The nanobody in this design run covered a patch of helix and strand on its target, a nucleotidyltransferase domain-containing protein from Actinomycetes. Most of the patch lay along an alanine-rich helix near the N terminus, where small side chains surrounded a glutamate. Nearby strands added a leucine, a tyrosine and an arginine.

Target sequence: MERRKARVAEAAALVERVTAWAAGQPATYGLLLVGSYARNTARPESDVDFVLLTTDPDHITVTAFGTPIRLQRWGDVLEHRFRTENGLEFELNTTDPAWARRAKTDPGTRRVVTDGARVLYDPTGDLADLLSALA

Starting nanobody: DVQLQESGGGSVQAGGSLTLSCTASGLDVELSYMGWYRQAPGKERELIATIFSSGSAFYKDSVQGRFIITRDNTGDNTKSTVTLQMNRLKPEDTAVYYCNTQDIFSGPDTWGQGTRVTVSS

In silico complex, binder last:
Amino acid sequence: MERRKARVAEAAALVERVTAWAAGQPATYGLLLVGSYARNTARPESDVDFVLLTTDPDHITVTAFGTPIRLQRWGDVLEHRFRTENGLEFELNTTDPAWARRAKTDPGTRRVVTDGARVLYDPTGDLADLLSALA
Amino acid sequence: DVQLQESGGGSVQAGGSLTLSCTASGLDVELSYMGWYRQAPGKERELIATIFSSGSAFYKDSVQGRFIITRDNTGDNTKSTVTLQMNRLKPEDTAVYYCNTQDIFSGPDTWGQGTRVTVSS
């Protein structure tokens, strides 16, 4: 109980820090929390999963939050995986702003949202529109 | 249970200012973020501002620089008051404004009853 509560607090702090970083980047069009944390099914070993909509997906400078451990492309998404000093891992899945449109129609992309998503930063309103369309 | 109460709406001339307030109780302050949505007649509800428990705030581009969201986490870890200062109001800001709170990770959103803002030209 106490260890689970401590890990949830660490993840919440990470979510805020990643959101602040993303909002500070001129190229950011949106940030979404997905995966087990967005579904409330996370375990202490679970990573924190983000989708970052950006016009500059190849130039991500989040090393201040942790050590890079993996870079892998999955279709139109580039996964950046990091480990924080507390052992919490997170994925920043970067893609272009048109992803929000593709998520409305492409079944695989749509499932990322419909399995559970939380809007963290939405300067254009496109992510709120997406979640509304898929509700 | 989380409960929200909005206040501060009303009518104002274009160029004027209004302050909206939202008092929340029964929440986990540390794990929550709060925000304001608005819905104009015949339009979708849109997210205009959010604020984390730390006071870090983020805005939709259309209100950036005109609206200021602040948060006061008074007392214990179950209550919070969020304020939206709306400056240089335009007729297109006319809408019902809803306060919202969410646990960062899970659970249903909690919504206030809405407060009407009318900006006349």

All structures and outcomes described here were computed, and none was measured in an experiment. Each round applied two mutations to the incumbent, the best design so far, so neither mutation's effect was seen alone. Residues are numbered sequentially along each chain, without an antibody numbering scheme.

## Round 1: E30D and Y33I

With E30D and Y33I, both in CDR1, the design scored above the start and became the incumbent. Binder position 30 made no lasting contact as either acid. Y33 had hydrogen-bonded to the backbone of target V119 and rested against target L120, whereas isoleucine only grazed that leucine. These contacts do not explain the gain.

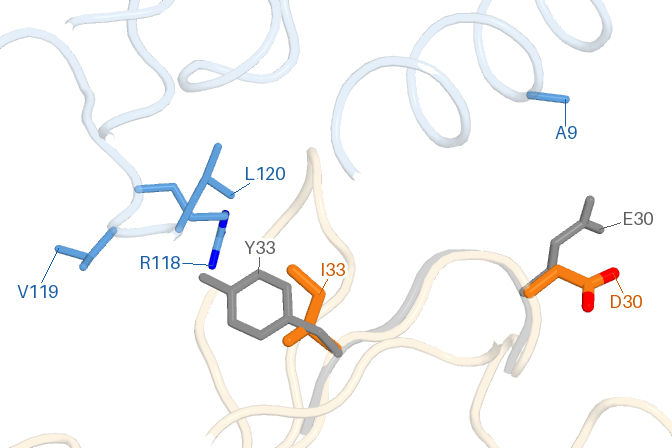
Y33I and E30D, with old side chains in gray, new ones in orange, and target A9, R118, V119 and L120 in blue. Only one of the repeated predictions is pictured each time, with dashes for its possible hydrogen bonds; the text goes by what most predictions agree on, which may be fewer bonds.

## Round 2: S54G and Y59W

The CDR2 mutations S54G and Y59W left predicted affinity about level, and the incumbent stayed. Serine's hydrogen bond to target E16 gave way to backbone bonds from binder residues 54 to 56, which may have compensated. W59 lost tyrosine's faint contact with target Y121 and P123.

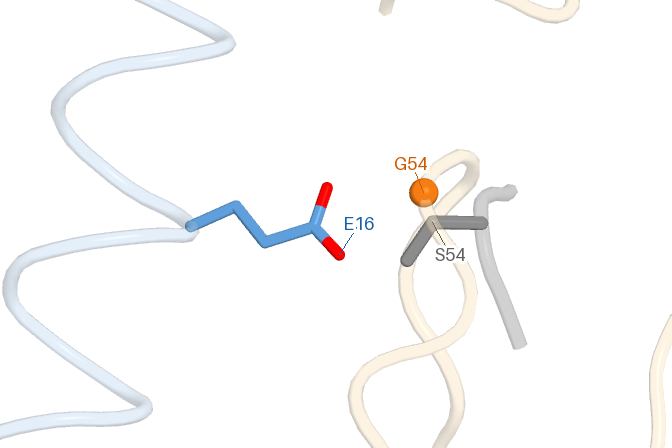
S54G beside target E16.

## Round 3: S54L and Q102E

S54L in CDR2 and Q102E in CDR3 were predicted to strengthen binding, and both were kept. Leucine lay against target A13 and E16, while the backbone of binder residues 53 to 55 gained hydrogen bonds to that glutamate. E102 turned a hydrogen bond with target R118 into a salt bridge. Both the added nonpolar contact and the charge pairing could have helped.

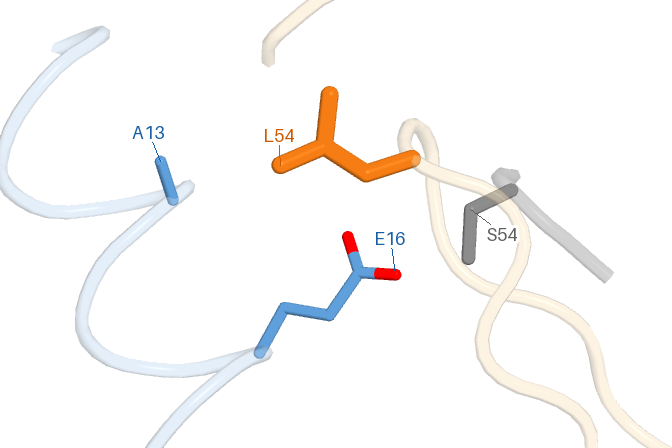
S54L with target A13 and E16.

## Round 4: D28G and F52A

After D28G in CDR1 and F52A in CDR2, predicted affinity fell sharply, and the pair was dropped. D28 had no stable contact, but F52 had covered target E16 and T19. The variant could not be placed reliably on the target, perhaps because alanine left a gap where the ring had been.

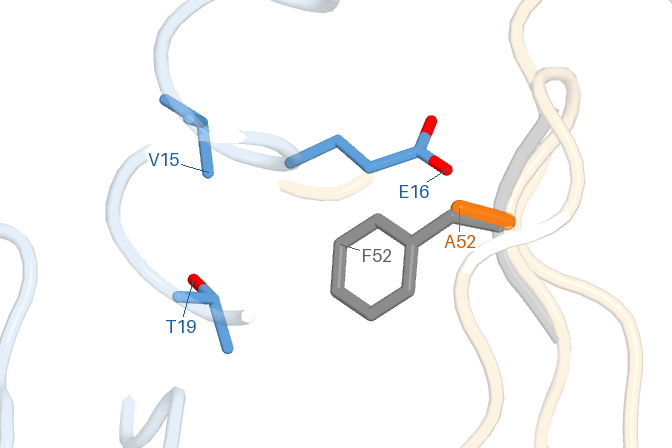
F52A laid onto the incumbent's pose, near target V15, E16 and T19.

## Round 5: F58Y and F105V

The design carrying F58Y in CDR2 and F105V in CDR3 scored far below the incumbent. F105 had nestled among target V8, A11, A12, V15, L33 and Y37. Valine reached only the first of these, and the nanobody shifted. Y58 gained a hydrogen bond to the backbone of target A20, so the vacated hydrophobic pocket seemed the likelier cause.

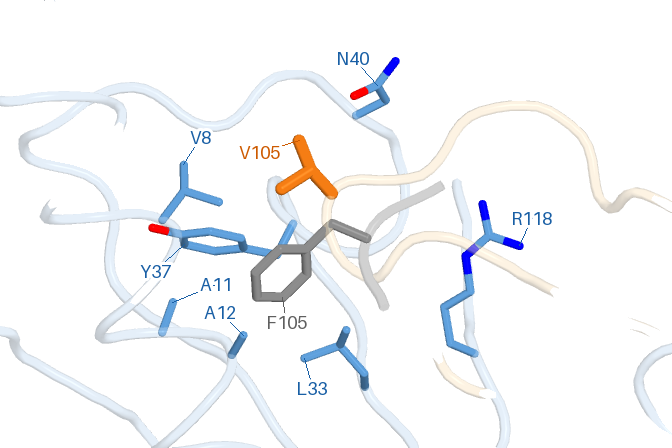
F105V among target V8, A11, A12, L33 and Y37.

## Round 6: F58W and D103T

F58W, paired with D103T in CDR3, was expected to reduce affinity and was not kept. F58 had rested on target T19, A20 and A23, but tryptophan found no steady contact, possibly being too bulky for that spot. T103 preserved the backbone hydrogen bond to target R118.

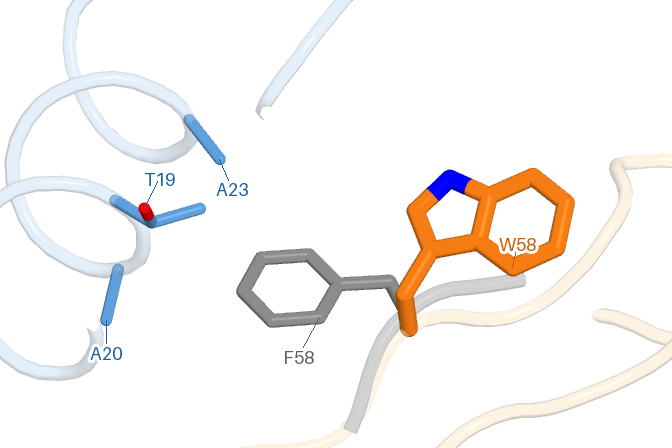
F58W beside target T19, A20 and A23.

## Round 7: S56T and D103R

With S56T in CDR2 and D103R in CDR3, the modelled interface improved, giving a new incumbent. Threonine kept serine's hydrogen bonds to target E16 and, larger by a methyl group, also reached target A20. Binder F58 traded that alanine for target Y121. R103 made the same backbone bond to target R118 as aspartate had, so its contacts revealed no benefit from the charge reversal.

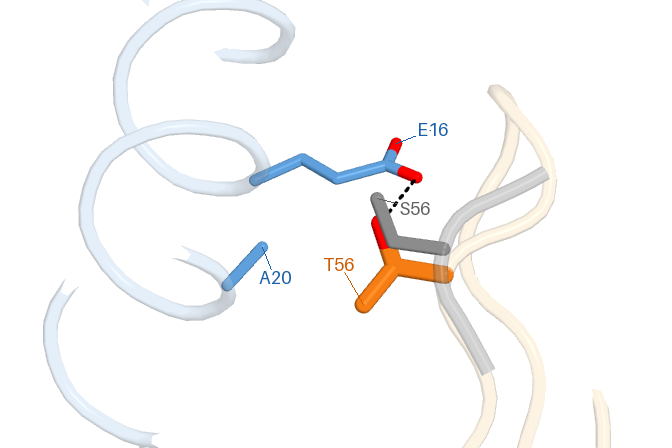
S56T with target E16 and A20.

## Round 8: R103N and I104K

R103N and I104K, neighbours in CDR3, were predicted to weaken binding greatly. Both original residues had bonded to target R118 through their backbones, and I104 had also leaned on target V15. No trustworthy pose emerged for the variant. Lysine probably suited neither the nonpolar valine nor the positively charged arginine.

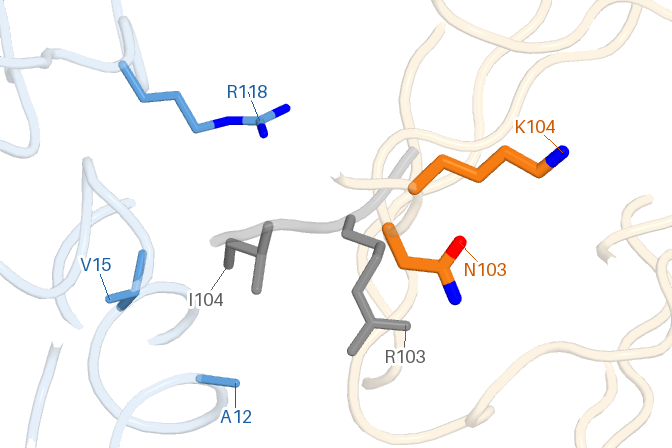
I104K and R103N overlaid on the incumbent's pose, with target A12, V15 and R118.

## Round 9: D30G and I104V

Combining D30G with I104V sent predicted affinity steeply down. Glycine lost D30's contact with target A9, and valine lost I104's hold on target V15 and R118. The nanobody moved, and its F105 also parted from target V15. Valine is only one carbon smaller than isoleucine, which suggested a close fit, although glycine may also have loosened CDR1.

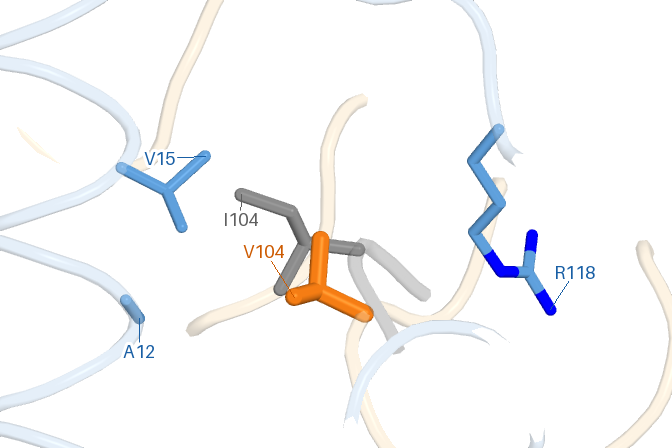
I104V near target A12, V15 and R118.

## Round 10: T56Y and F105S

The modelled interface deteriorated badly under T56Y and F105S, and the nanobody's position became uncertain. Small, polar serine was unlikely to replace phenylalanine in the pocket around target V15 and L33. Tyrosine may also have disrupted the hydrogen bonds that T56 had made to target E16.

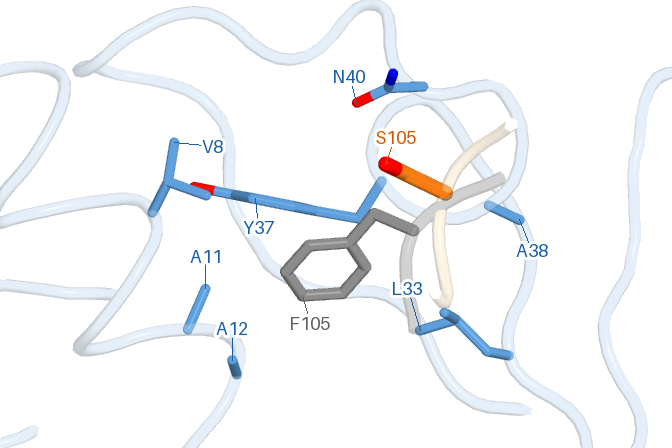
F105S laid onto the incumbent's pose, among target V8, A11, A12, L33 and Y37.

## Round 11: I33T and F105M

I33T with F105M scored far below the incumbent and yielded no dependable pose. Binder I33 had only brushed target R118, so F105 had much more contact to lose. Methionine is hydrophobic too, but its flexible chain may have been a poor substitute for a flat ring.

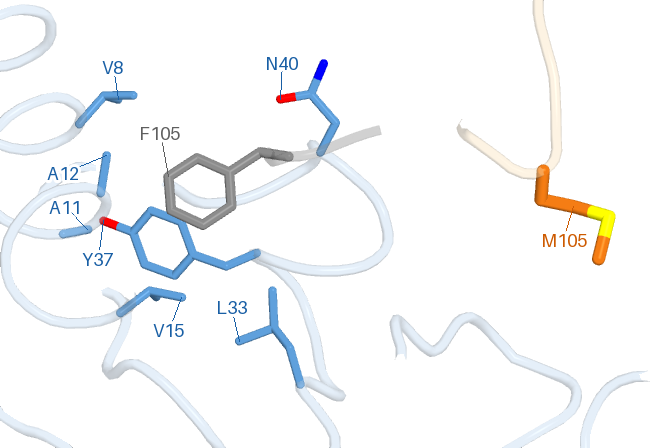
F105M overlaid on the incumbent's pose, with target V8, A11, A12, V15, L33 and Y37.

## Round 12: G55D and I104V

G55D in CDR2, together with I104V, was expected to reduce affinity severely, and the variant had no reliable placement. G55 had offered its backbone to target E16, so aspartate probably brought two negative charges together. Valine may again have fallen short of target V15.

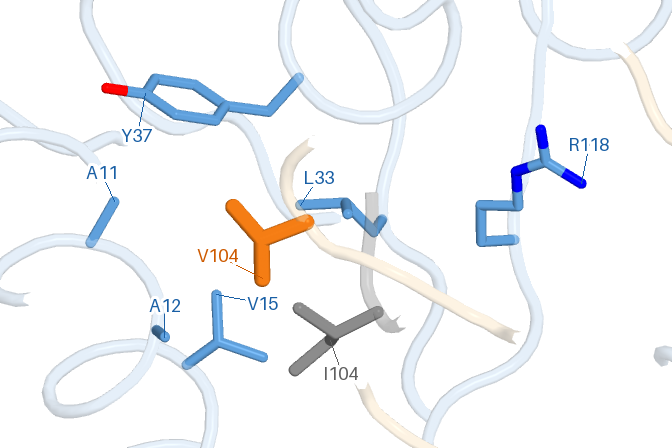
I104V with target A11, A12, V15, L33, Y37 and R118.

## Round 13: F52V and L54I

With F52V and L54I in CDR2, predicted affinity fell a long way, leaving the binding geometry unresolved. Between them, the original side chains had covered target A13, E16 and T19. Valine, like alanine earlier, removed the ring at position 52, while isoleucine's branch near the backbone might have disturbed the loop.

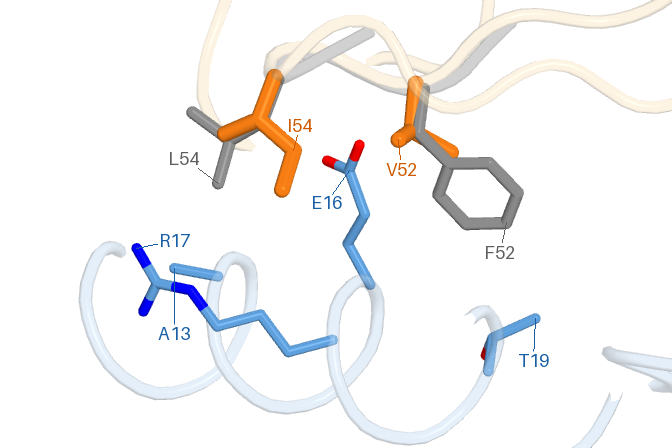
L54I and F52V laid onto the incumbent's pose, beside target A13, E16, R17 and T19.

## Round 14: R103F and F105M

R103F and F105M were predicted to weaken binding substantially. F103 retained the backbone bond to target R118. Methionine touched target Y37 and N40 but missed the rest of phenylalanine's pocket, which pointed to position 105 as the more probable source of the loss.

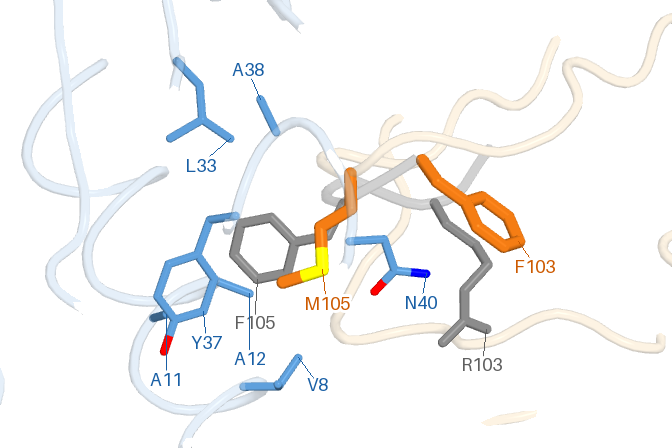
F105M and R103F with target V8, A11, A12, L33, Y37 and N40.

## Round 15: L31F and E102N

After L31F in CDR1 and E102N in CDR3, the modelled interface deteriorated markedly. F31 extended leucine's contact with target V8 to A9 and A12. However, neutral N102 touched target R118 without a salt bridge, and binder S53 and G55 lost their bonds to target E16. The extra packing apparently could not offset those losses.

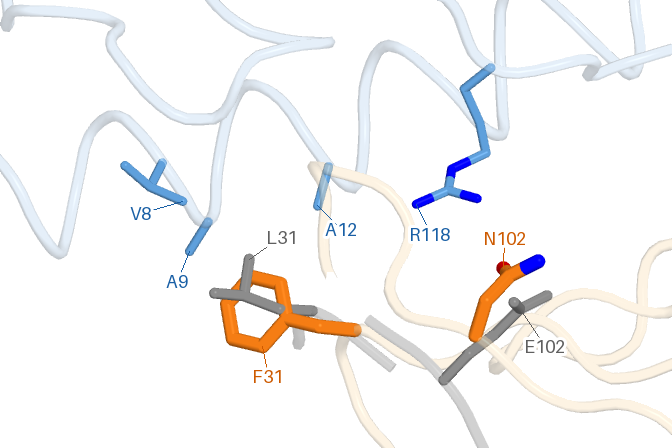
L31F and E102N with target V8, A9, A12 and R118.

## Round 16: R103W and F105Y

The R103W and F105Y variant scored far below the incumbent, with no convincing pose. Tyrosine adds just a hydroxyl to F105, but burying it among target V8, V15 and L33 could be costly. Bulky tryptophan might also have upset position 103's backbone bond to target R118.

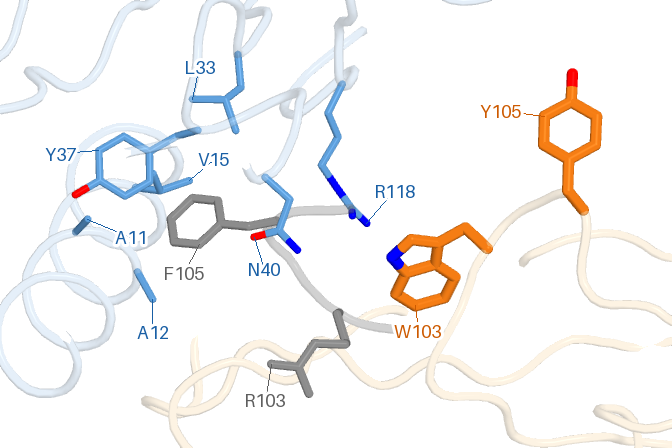
F105Y and R103W overlaid on the incumbent's pose, near target V15, L33, Y37 and R118.

## Round 17: D30L and S53D

D30L in CDR1 and S53D in CDR2 were expected to reduce affinity greatly, so the incumbent stood. Leucine, like glycine before it, lost D30's contact with target A9. D53 kept the backbone bond to target E16, but its negative charge may have repelled that glutamate.

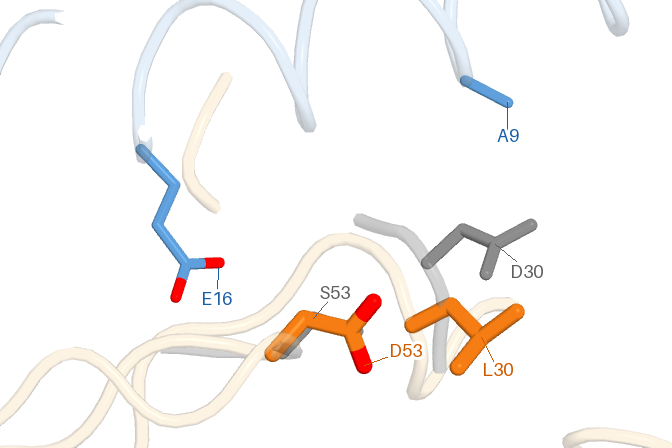
S53D and D30L with target A9 and E16.

## The final design

The best design came from round 7 and carried E30D, Y33I, S54L, S56T, Q102E and D103R. It scored far above the start, and its interface was predicted with confidence.

Final sequence: DVQLQESGGGSVQAGGSLTLSCTASGLDVDLSIMGWYRQAPGKERELIATIFSLGTAFYKDSVQGRFIITRDNTGDNTKSTVTLQMNRLKPEDTAVYYCNTERIFSGPDTWGQGTRVTVSS

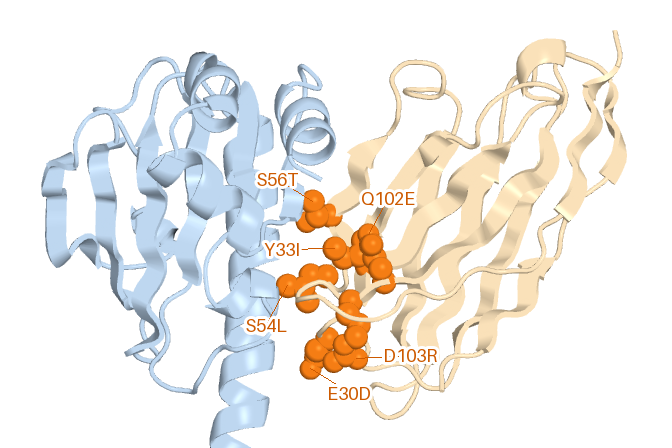
The final complex, with the target in pale blue, the binder in pale orange, and side chains that differ from the start as orange spheres.

In CDR3, the predictions favored phenylalanine at 105 for the target's hydrophobic pocket, isoleucine at 104 against target V15, and glutamate at 102 opposite target R118. In CDR2, they favored uncharged residues at 53 to 56 that presented their backbones to target E16, with leucine at 54 and threonine at 56 adding packing. Phenylalanines at 52 and 58 covered more of the helix, while binder D30 and L31 met target A9 and V8.

The changes to avoid, inferred from paired mutations, were shrinking 52, placing tryptophan at 58, adding acids near target E16, removing the charge at 102, and replacing D30 or I104. Every design that gave up F105, even for tyrosine or methionine, was predicted to bind far more weakly.